The target is the baseplate wedge protein from unclassified Cleopatravirinae.

Target sequence: MMKICSKCKVPQDEANFHKSSSWCKLCKSLKYRAEYKSAPLSERPSRNIERERELNTARTKKHAKLNPKKRAARVAVRGMIPPVRCMGCCLEKKLEAHHDDYNKPKVVRWLCKECHTSWHMNNTPIE

Starting minibinder sequence: SRAERERRRSGEIQDRIRLVVAERAGFLTVSKEEFDEIVAELRRGASPADKRLYESAALNAWNLREFLAQQ

The two are predicted to dock like this:
């Protein structure tokens, strides 16, 4: 299961190689980083930061106008520290604040992405 | 990371609130008023670093209690 990296010449476990690659994962990562950094800026997609900010501001304003109760509920929980475990599956995971009822903005379930998605597939929040 | 340590510490505080409430009043039967009194007492005895974690920990504990009581 040993394979010699063509770049560094170190024999390594095949797990250190991407499929069909003659370079180990480390050497490939270093090459990719070097190639990205040396590419001329004129060959990269240009960004109009000011236009992007204007579009984001308009989108945020429209969303807040359409969903004021939902926005207020999300603002109410911004400062909360989430617990460690999902209230749906009891596993330690990254959690999202979920409202059964947007009229009760501080009453939340803390659910992982999977349980949160499942809830919405089977339920509709009170608005 | 600092955020992860605070999350873990807040979880420990939440667990302490739950256990003290269970011992003194019953976690599923406690009134909101008594729950808040117990939390306030525990917060007064806590270190300055822990005191600021109590609001989130208490809200999380009460939310858990509410959802369990509805089962």
């Amino acid at each position: 299961m040993m394979k010699i990296c063509s770049k560094c010449k170190v024999p390594q476990d095949e797990a250190n190689f991407h499929k069909s690659s003659s370079w180990c994962k480390l050497c490939k990562s270093l090459k990719y980083r070097a190639e990205y950094k040396s590419a001329p800026l004129s060959e990269r997609p240009s960004r109009n930061i000011e236009r992007e900010r204007e579009l984001n501001t308009a989108r945020t304003k429209k969303h807040a106008k359409l969903n004021p109760k939902k926005r207020a509920a999300r603002v109410a929980v911004r400062g909360m520290i989430p617990p460690v475990r999902c209230m749906g599956c009891c596993l330690e995971k990254k959690l999202e604040a979920h409202h059964d009822d947007y009229n009760k903005p501080k009453v939340v379930r803390w659910l992982c992405k999977e349980c949160h998605t499942s809830w919405h597939m089977n339920n509709t929040p009170i608005e | 990371s600092r955020a992860e340590r605070e999350r873990r510490r807040s979880g420990e505080i939440q667990d302490r609130i739950r256990l003290v409430v269970a011992e003194r009043a019953g976690f599923l039967t406690v009134s909101k008023e008594e729950f808040d009194e117990i939390v306030a007492e525990l917060r007064r005895g806590a270190s300055p670093a822990d005191k600021r974690l109590y609001e989130s920990a208490a809200l999380n504990a009460w939310n858990l209690r509410e959802f369990l009581a509805q089962q």

All structures and outcomes here are computed predictions, and none has been tested by experiment.

## Trial 1: positions 6 and 59

For the binder carrying Glu6Tyr and Leu59Ala, predicted association with the target is disfavored relative to the starting design. Originally, binder Glu6 in helix 1 only grazes target Ile81, while Leu59 in helix 3 rests against target Met80. The variant cannot be placed reliably on the target. Alanine may be too short to cover the methionine, but the two effects cannot be separated. Neither substitution is kept.

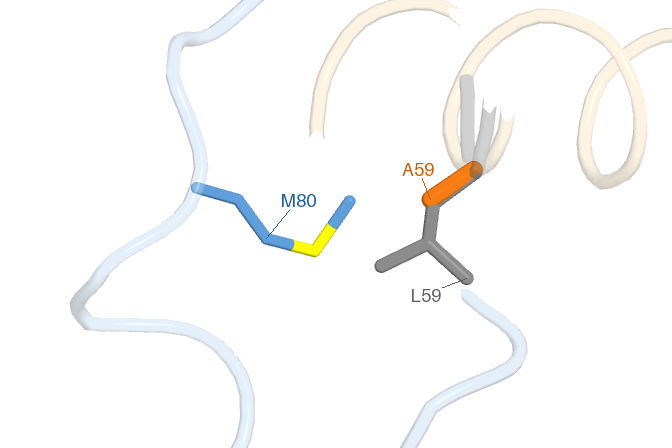
Leu59Ala beside target Met80, with the old side chain in gray, the new one in orange and the target in blue. These views use one predicted model apiece and draw its polar contacts as dashes; the text follows the consensus of the predictions, so the two can differ.

## Trial 2: position 7

Arg7Lys lowers predicted affinity and is dropped. Binder Arg7, in helix 1, lies along target Ile81 through Val84 and hydrogen-bonds to the target backbone at Pro83, Val84 and Lys93. With lysine, no dependable binding arrangement emerges. Positive charge alone therefore seems insufficient, and arginine's flat head, with its spread of hydrogen-bond donors, may suit this exposed backbone better.

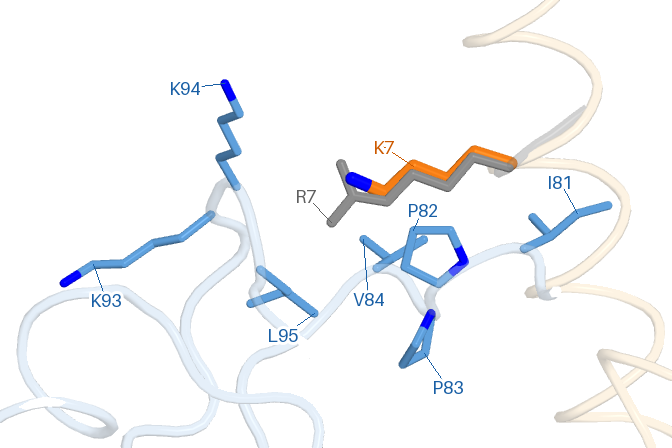
Arg7Lys overlaid on the earlier pose, with target Ile81 through Val84 and Lys93 through Leu95.

## Trial 3: positions 7 and 59

Following Arg7His and Leu59Tyr, the complex shows essentially unchanged predicted binding. In a shifted pose, binder His7 still lies against target Ile81, Pro83 and Val84, and hydrogen-bonds to the backbone of Pro82 and Pro83. Binder Tyr59 retains target Met80 and reaches Lys106, bonding to its backbone. Binder Glu55 also meets target Met80, but binder Asn63 lets go of target Lys106 and Val107. Gains and losses appear to balance, and the starting design stays.

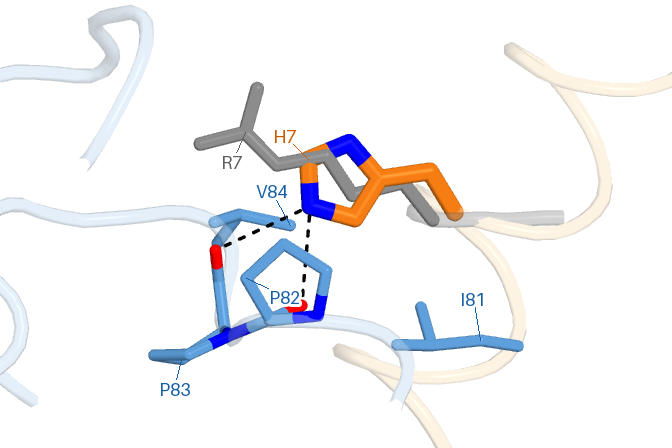
Arg7His beside target Ile81 through Val84, with the old binder overlaid on the new pose.

## Trial 4: positions 56 and 67

With Ser56Gln and Phe67Tyr, modelled association is less favorable than for the best design so far. Both sit in helix 3, where binder Ser56 hydrogen-bonds to the backbone of target Ile81 and binder Phe67 nestles among target Met87, Asp100, Val107, Val108 and Arg109. The variant has no trustworthy placement. A lost serine bond or an awkwardly buried tyrosine hydroxyl could be responsible, and the pair is set aside.

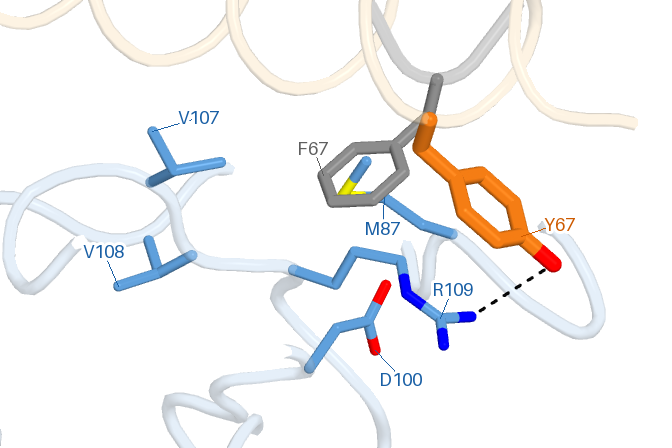
Phe67Tyr among target Met87, Asp100, Val107, Val108 and Arg109.

## Trial 5: position 67

Phe67Met leaves predicted affinity about the same and is not carried forward. Binder Met67 keeps contact with target Met87 and Arg109 but gives up Asp100, Val107 and Val108. The aromatic ring thus seems dispensable when a flexible hydrophobic side chain covers part of the same patch.

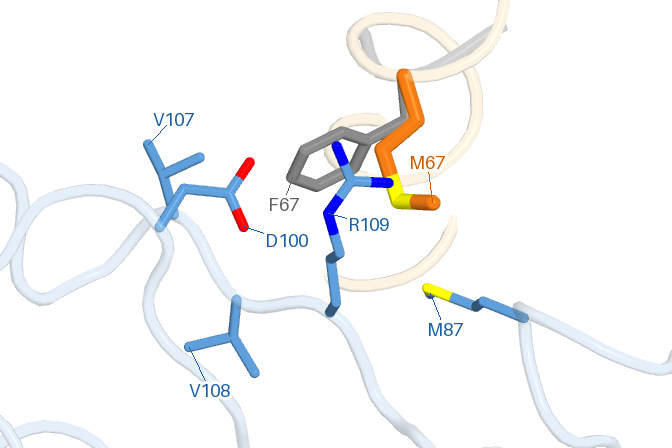
Phe67Met with target Met87, Asp100 and Val107 through Arg109.

## Trial 6: positions 18 and 63

Following Arg18Met and Asn63Tyr, computed binding is impaired, so the pair is dropped. Binder Arg18, in helix 1, has no consistent partner, whereas Asn63, in helix 3, hydrogen-bonds to the backbone of target Lys106 and touches Val107. The variant's position on the target is uncertain. Replacing a compact amide with a bulky ring plausibly breaks that bond, though this trial isolates neither substitution.

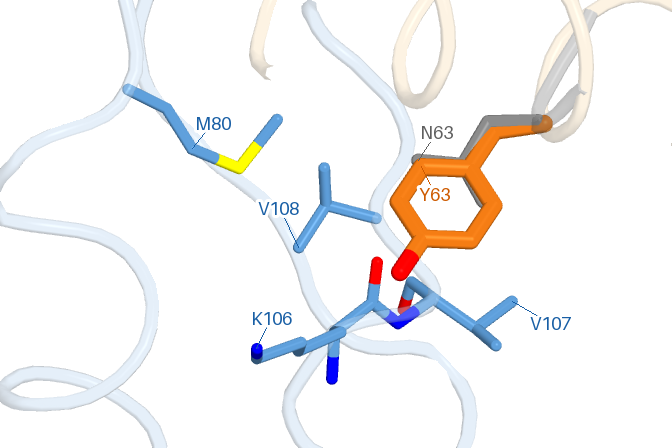
Asn63Tyr overlaid on the earlier pose, near target Met80 and Lys106 through Val108.

## Trial 7: position 60

For the binder carrying Asn60Asp, predicted association is strongly disfavored relative to the best design so far. Binder Asn60, in helix 3, hydrogen-bonds to target Trp110 and the Ile81 backbone while resting on Pro83. Aspartate yields no reliable complex and is discarded. It has nearly the same shape but trades the amide's donor group for a negative charge, suggesting that this site needs a neutral hydrogen-bond donor.

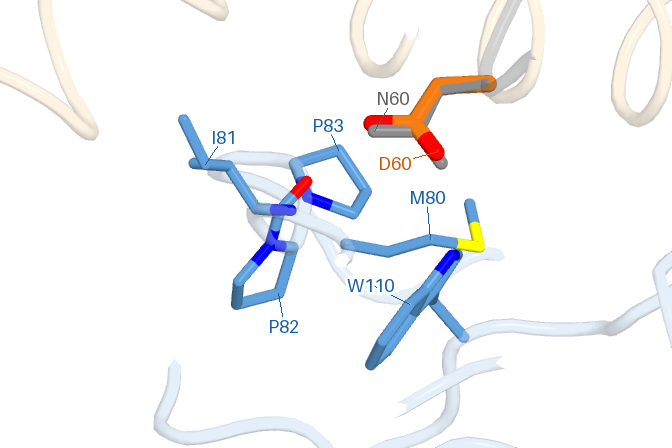
Asn60Asp overlaid on the earlier pose, with target Met80 through Pro83 and Trp110.

## Trial 8: positions 8 and 56

Together, Arg8Asp and Ser56Met sharply lower predicted affinity, and neither is kept. Binder Arg8, in helix 1, forms a salt bridge with target Glu92, and binder Ser56 bonds to the target backbone at Ile81. The variant finds no well-defined position. Aspartate could repel the glutamate, and methionine cannot reproduce serine's hydrogen bond, so either may contribute.

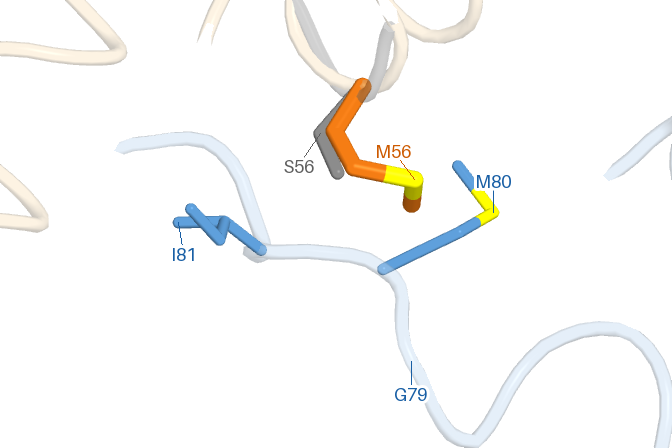
Ser56Met overlaid on the earlier pose, beside target Gly79, Met80 and Ile81.

## Trial 9: position 56

Following Ser56His, the complex shows improved predicted binding, making this the best design so far. Binder His56 stays against target Ile81 without serine's backbone hydrogen bond. The pose shifts, and binder Arg7 loses its packing against target Pro83 and Val84.

The ring may fit Ile81 better, but the contacts do not clearly explain the gain. Since the serine bond proves expendable here, its loss alone is an unlikely explanation for trials 4 and 8.

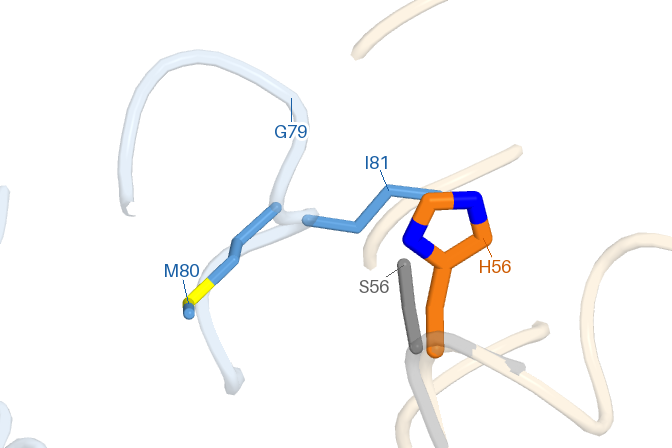
Ser56His beside target Gly79, Met80 and Ile81, with the old binder overlaid on the new pose.

## Trial 10: positions 6 and 18

For the binder carrying Glu6Gln and Arg18Met, modelled association is favored over the best design so far. Binder Gln6 settles against target Ile81, which glutamate only brushes, and binder Met18 meets target Val10 and Pro11, where arginine has no steady contact. As the pose shifts, binder Arg7, Ala22 and Leu64 gain contact with target Val84, Pro11 and Val10, respectively.

Both substitutions remove a charge beside nonpolar target surface, which may allow closer packing, but neither can be credited alone. Both are carried forward with Ser56His.

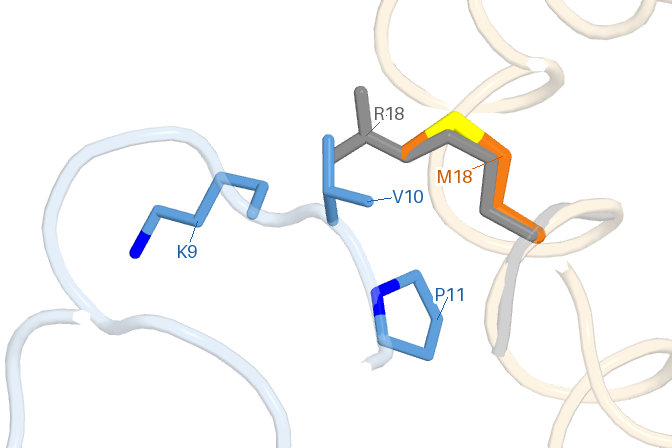
Arg18Met near target Lys9, Val10 and Pro11, with the old binder overlaid on the new pose.

## Trial 11: position 53

Leu53Trp greatly lowers predicted affinity and is dropped. Binder Leu53, in helix 3, only skims target Ile81, and tryptophan makes fuller contact with it. That added contact does not explain the loss, although the large indole may be hard to accommodate beside a residue that several binder side chains already surround.

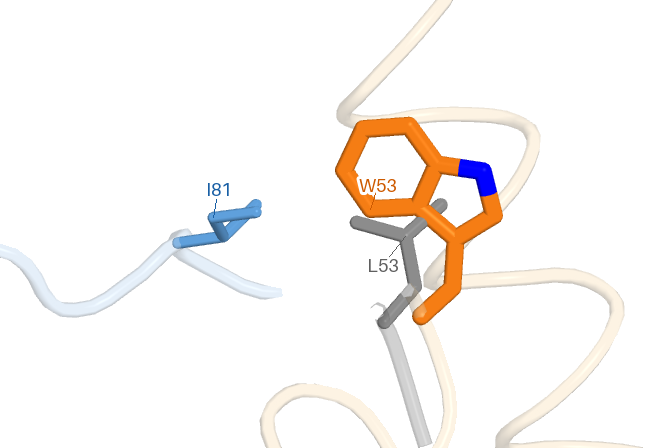
Leu53Trp next to target Ile81.

## Trial 12: positions 7 and 19

Following Arg7Ala and Leu19Asn, computed binding is severely impaired. In the best design so far, binder Arg7 lies against target Ile81 and Val84 and bonds to the backbone of Pro83 and Lys93. Binder Leu19, further along helix 1, covers target Ile4. The variant has no credible docking arrangement and is discarded. Alanine cannot replace arginine's reach or donors, making it a likely cause, though a polar asparagine beside isoleucine may add to the cost.

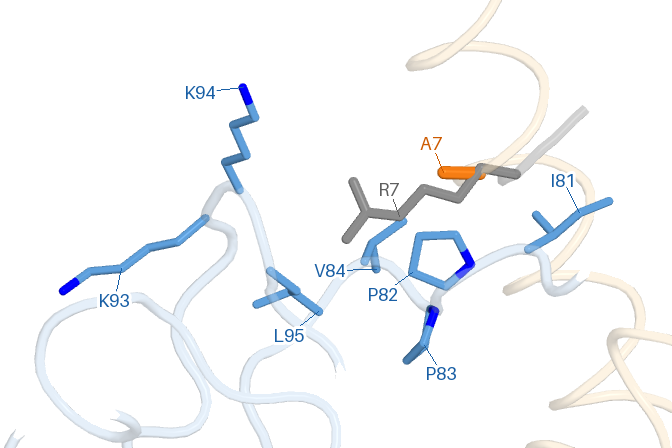
Arg7Ala with target Ile81 through Val84 and Lys93 through Leu95.

## Trial 13: position 68

With Leu68Arg, predicted association is strongly favored over the best design so far, and the substitution is kept. Binder Leu68, near the end of helix 3, sits against target Val10 and Leu26. Arginine makes only glancing contact with these and with target Cys8, Met87 and Cys90, while binder Arg7 loses its packing against target Ile81. These lighter contacts do not account for so large a gain. One possibility is that a long side chain with a solvent-friendly tip suits this edge of the interface.

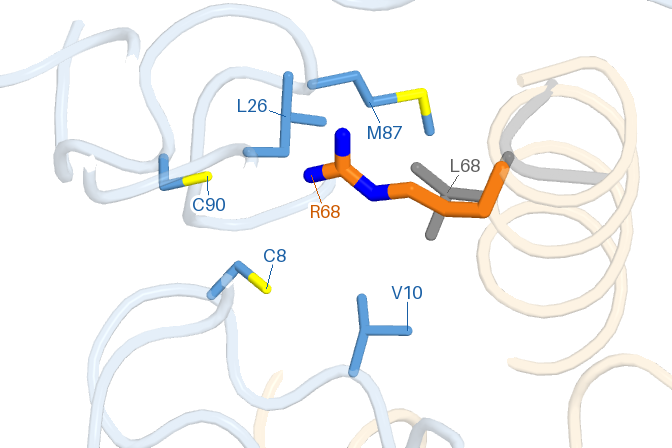
Leu68Arg among target Cys8, Val10, Leu26, Met87 and Cys90.

## Trial 14: position 22

Ala22Ser keeps predicted affinity roughly unchanged and is not adopted. Binder Ala22, in helix 1, touches target Pro11, whereas the more polar serine has no lasting contact. Elsewhere, binder Gln6 regains contact with target Ile81. The alanine contact seems either minor or readily offset.

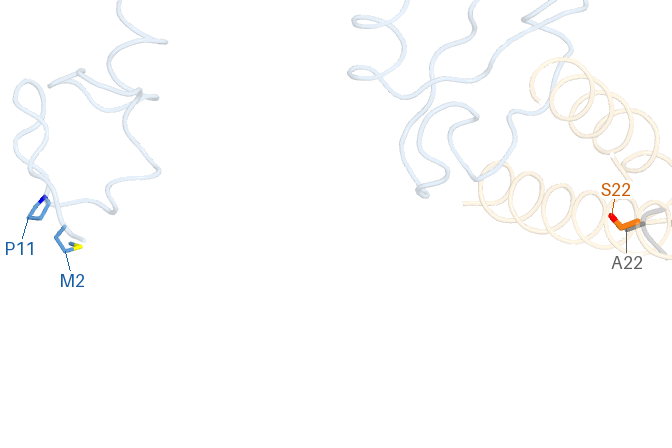
Ala22Ser near target Met2 and Pro11.

## Trial 15: position 63

Following Asn63Val, the complex shows greatly impaired predicted binding, and asparagine stays. Binder Val63 touches target Met87, but the backbone bond to target Lys106 and the contact with Val107 are gone. Binder Leu59 also loses target Met80, and binder Phe67 exchanges target Met87 and Val108 for Asp100, while binder Gln6 picks up target Ile81. Valine's branched side chain cannot hydrogen-bond and is a modest helix former, so it may unsettle how helix 3 lies on the target.

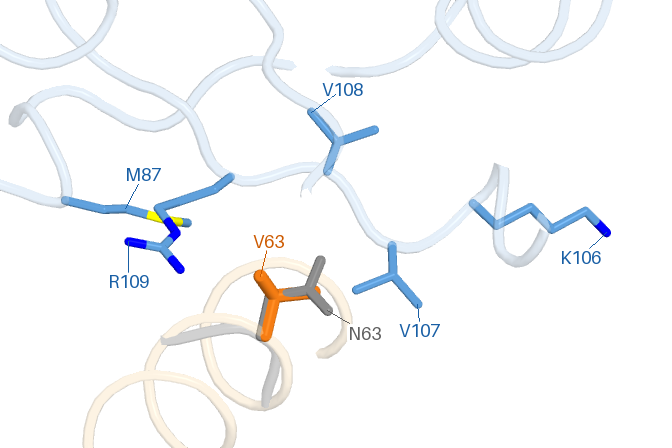
Asn63Val with target Met87 and Lys106 through Arg109.

## Trial 16: positions 60 and 67

For the binder carrying Asn60Met and Phe67Thr, modelled association is heavily disfavored relative to the best design so far. Methionine removes the binder amide that bonds to the backbone of target Ile81, and threonine is probably too short to span target Met87 and Val107 through Arg109. No reliable placement results, and both are dropped. Trials 5 and 7 hint that position 60 is the more sensitive, but they test different replacements.

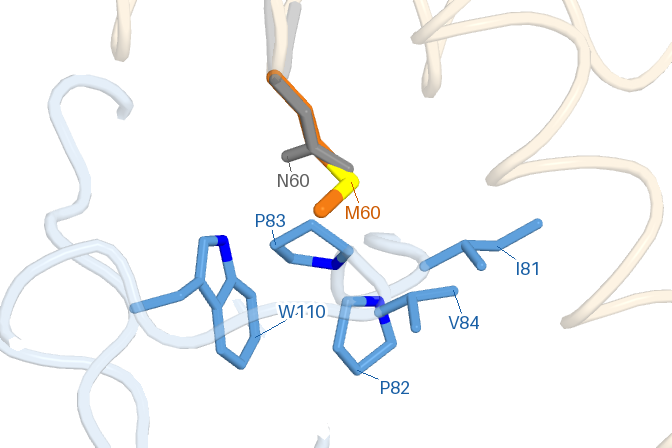
Asn60Met overlaid on the earlier pose, beside target Ile81 through Val84 and Trp110.

## Trial 17: position 19

Leu19Glu leaves expected affinity about where it is, so leucine stays. Binder Leu19 rests on target Ile4, which glutamate hardly reaches. Tolerance of a charge here suggests a peripheral contact, and points toward Arg7Ala as the main problem in trial 12.

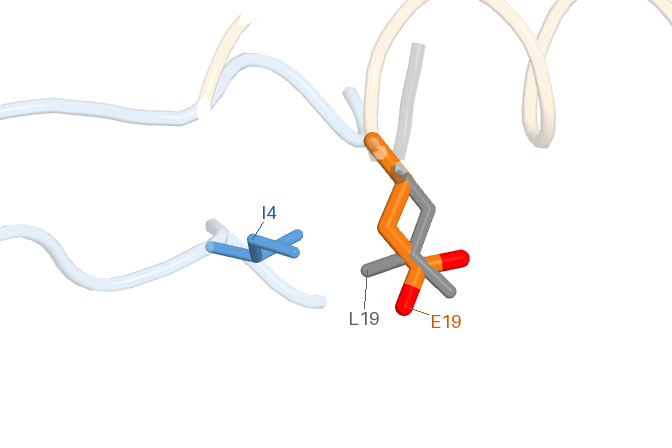
Leu19Glu beside target Ile4.

## Trial 18: positions 60 and 63

Following Asn60Tyr and Asn63His, predicted binding is severely impaired, and neither is kept. The binder's asparagines bond to the target backbone at Ile81 and Lys106 and touch Pro83 and Val107. With rings in their place, the complex has no well-determined arrangement. Both replacements can donate hydrogen bonds, so size and geometry probably matter too, at one position or both.

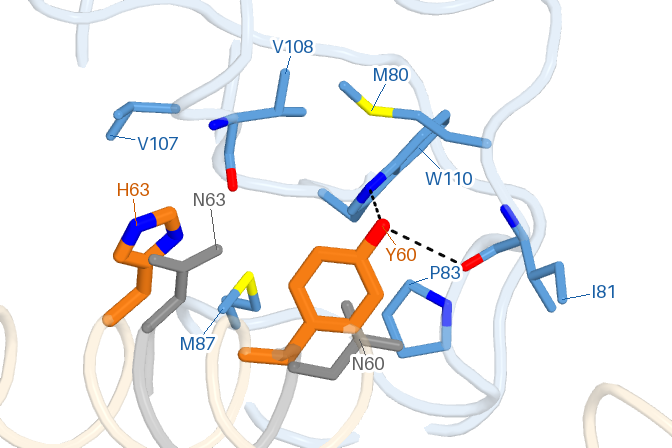
Asn60Tyr and Asn63His with target Met80, Ile81, Pro83, Met87, Val107, Val108 and Trp110.

## The final design and what the predictions favor

The best design overall comes from trial 13. It carries Glu6Gln, Arg18Met, Ser56His and Leu68Arg, has a confidently modelled interface, and is predicted to bind far better than the starting design.

Final sequence: SRAERQRRRSGEIQDRIMLVVAERAGFLTVSKEEFDEIVAELRRGASPADKRLYEHAALNAWNLREFRAQQ

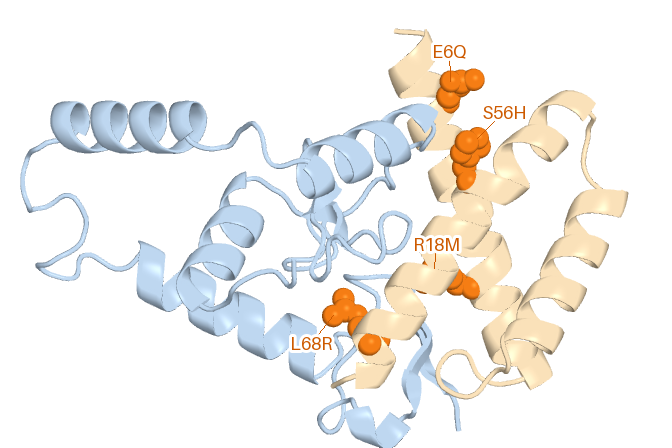
The whole final complex, with the target in pale blue, the binder in pale orange and the side chains that differ from the start as orange spheres.

The predictions favor a binder that hydrogen-bonds to the target's exposed backbone from positions 7, 60 and 63. Binder Arg7 engages target Pro83, Val84 and Lys93, and the small, neutral amides of binder Asn60 and Asn63 engage target Ile81 and Lys106. Histidine at 7 holds level in its only test, alongside Tyr59, which takes over the Lys106 bond from Asn63.

Around these anchors, the predictions favor histidine at binder position 56 against target Ile81, a sizeable side chain at 59 over target Met80, and phenylalanine or methionine at 67 against target Met87 and Arg109. Binder Gln6 and Met18 are favored as a pair, with Met18 covering target Val10 and the Gln6 contact coming and going. Arginine is strongly preferred to leucine at 68, for reasons the contacts leave open, while positions 19 and 22 tolerate the polar residues tried there alone.

The predictions argue against lysine at binder position 7, aspartate at 60, valine at 63 and tryptophan at 53. Paired substitutions also cast doubt on truncating Arg7 or Leu59, reversing the charge of Arg8, and placing bulky side chains at either anchoring asparagine.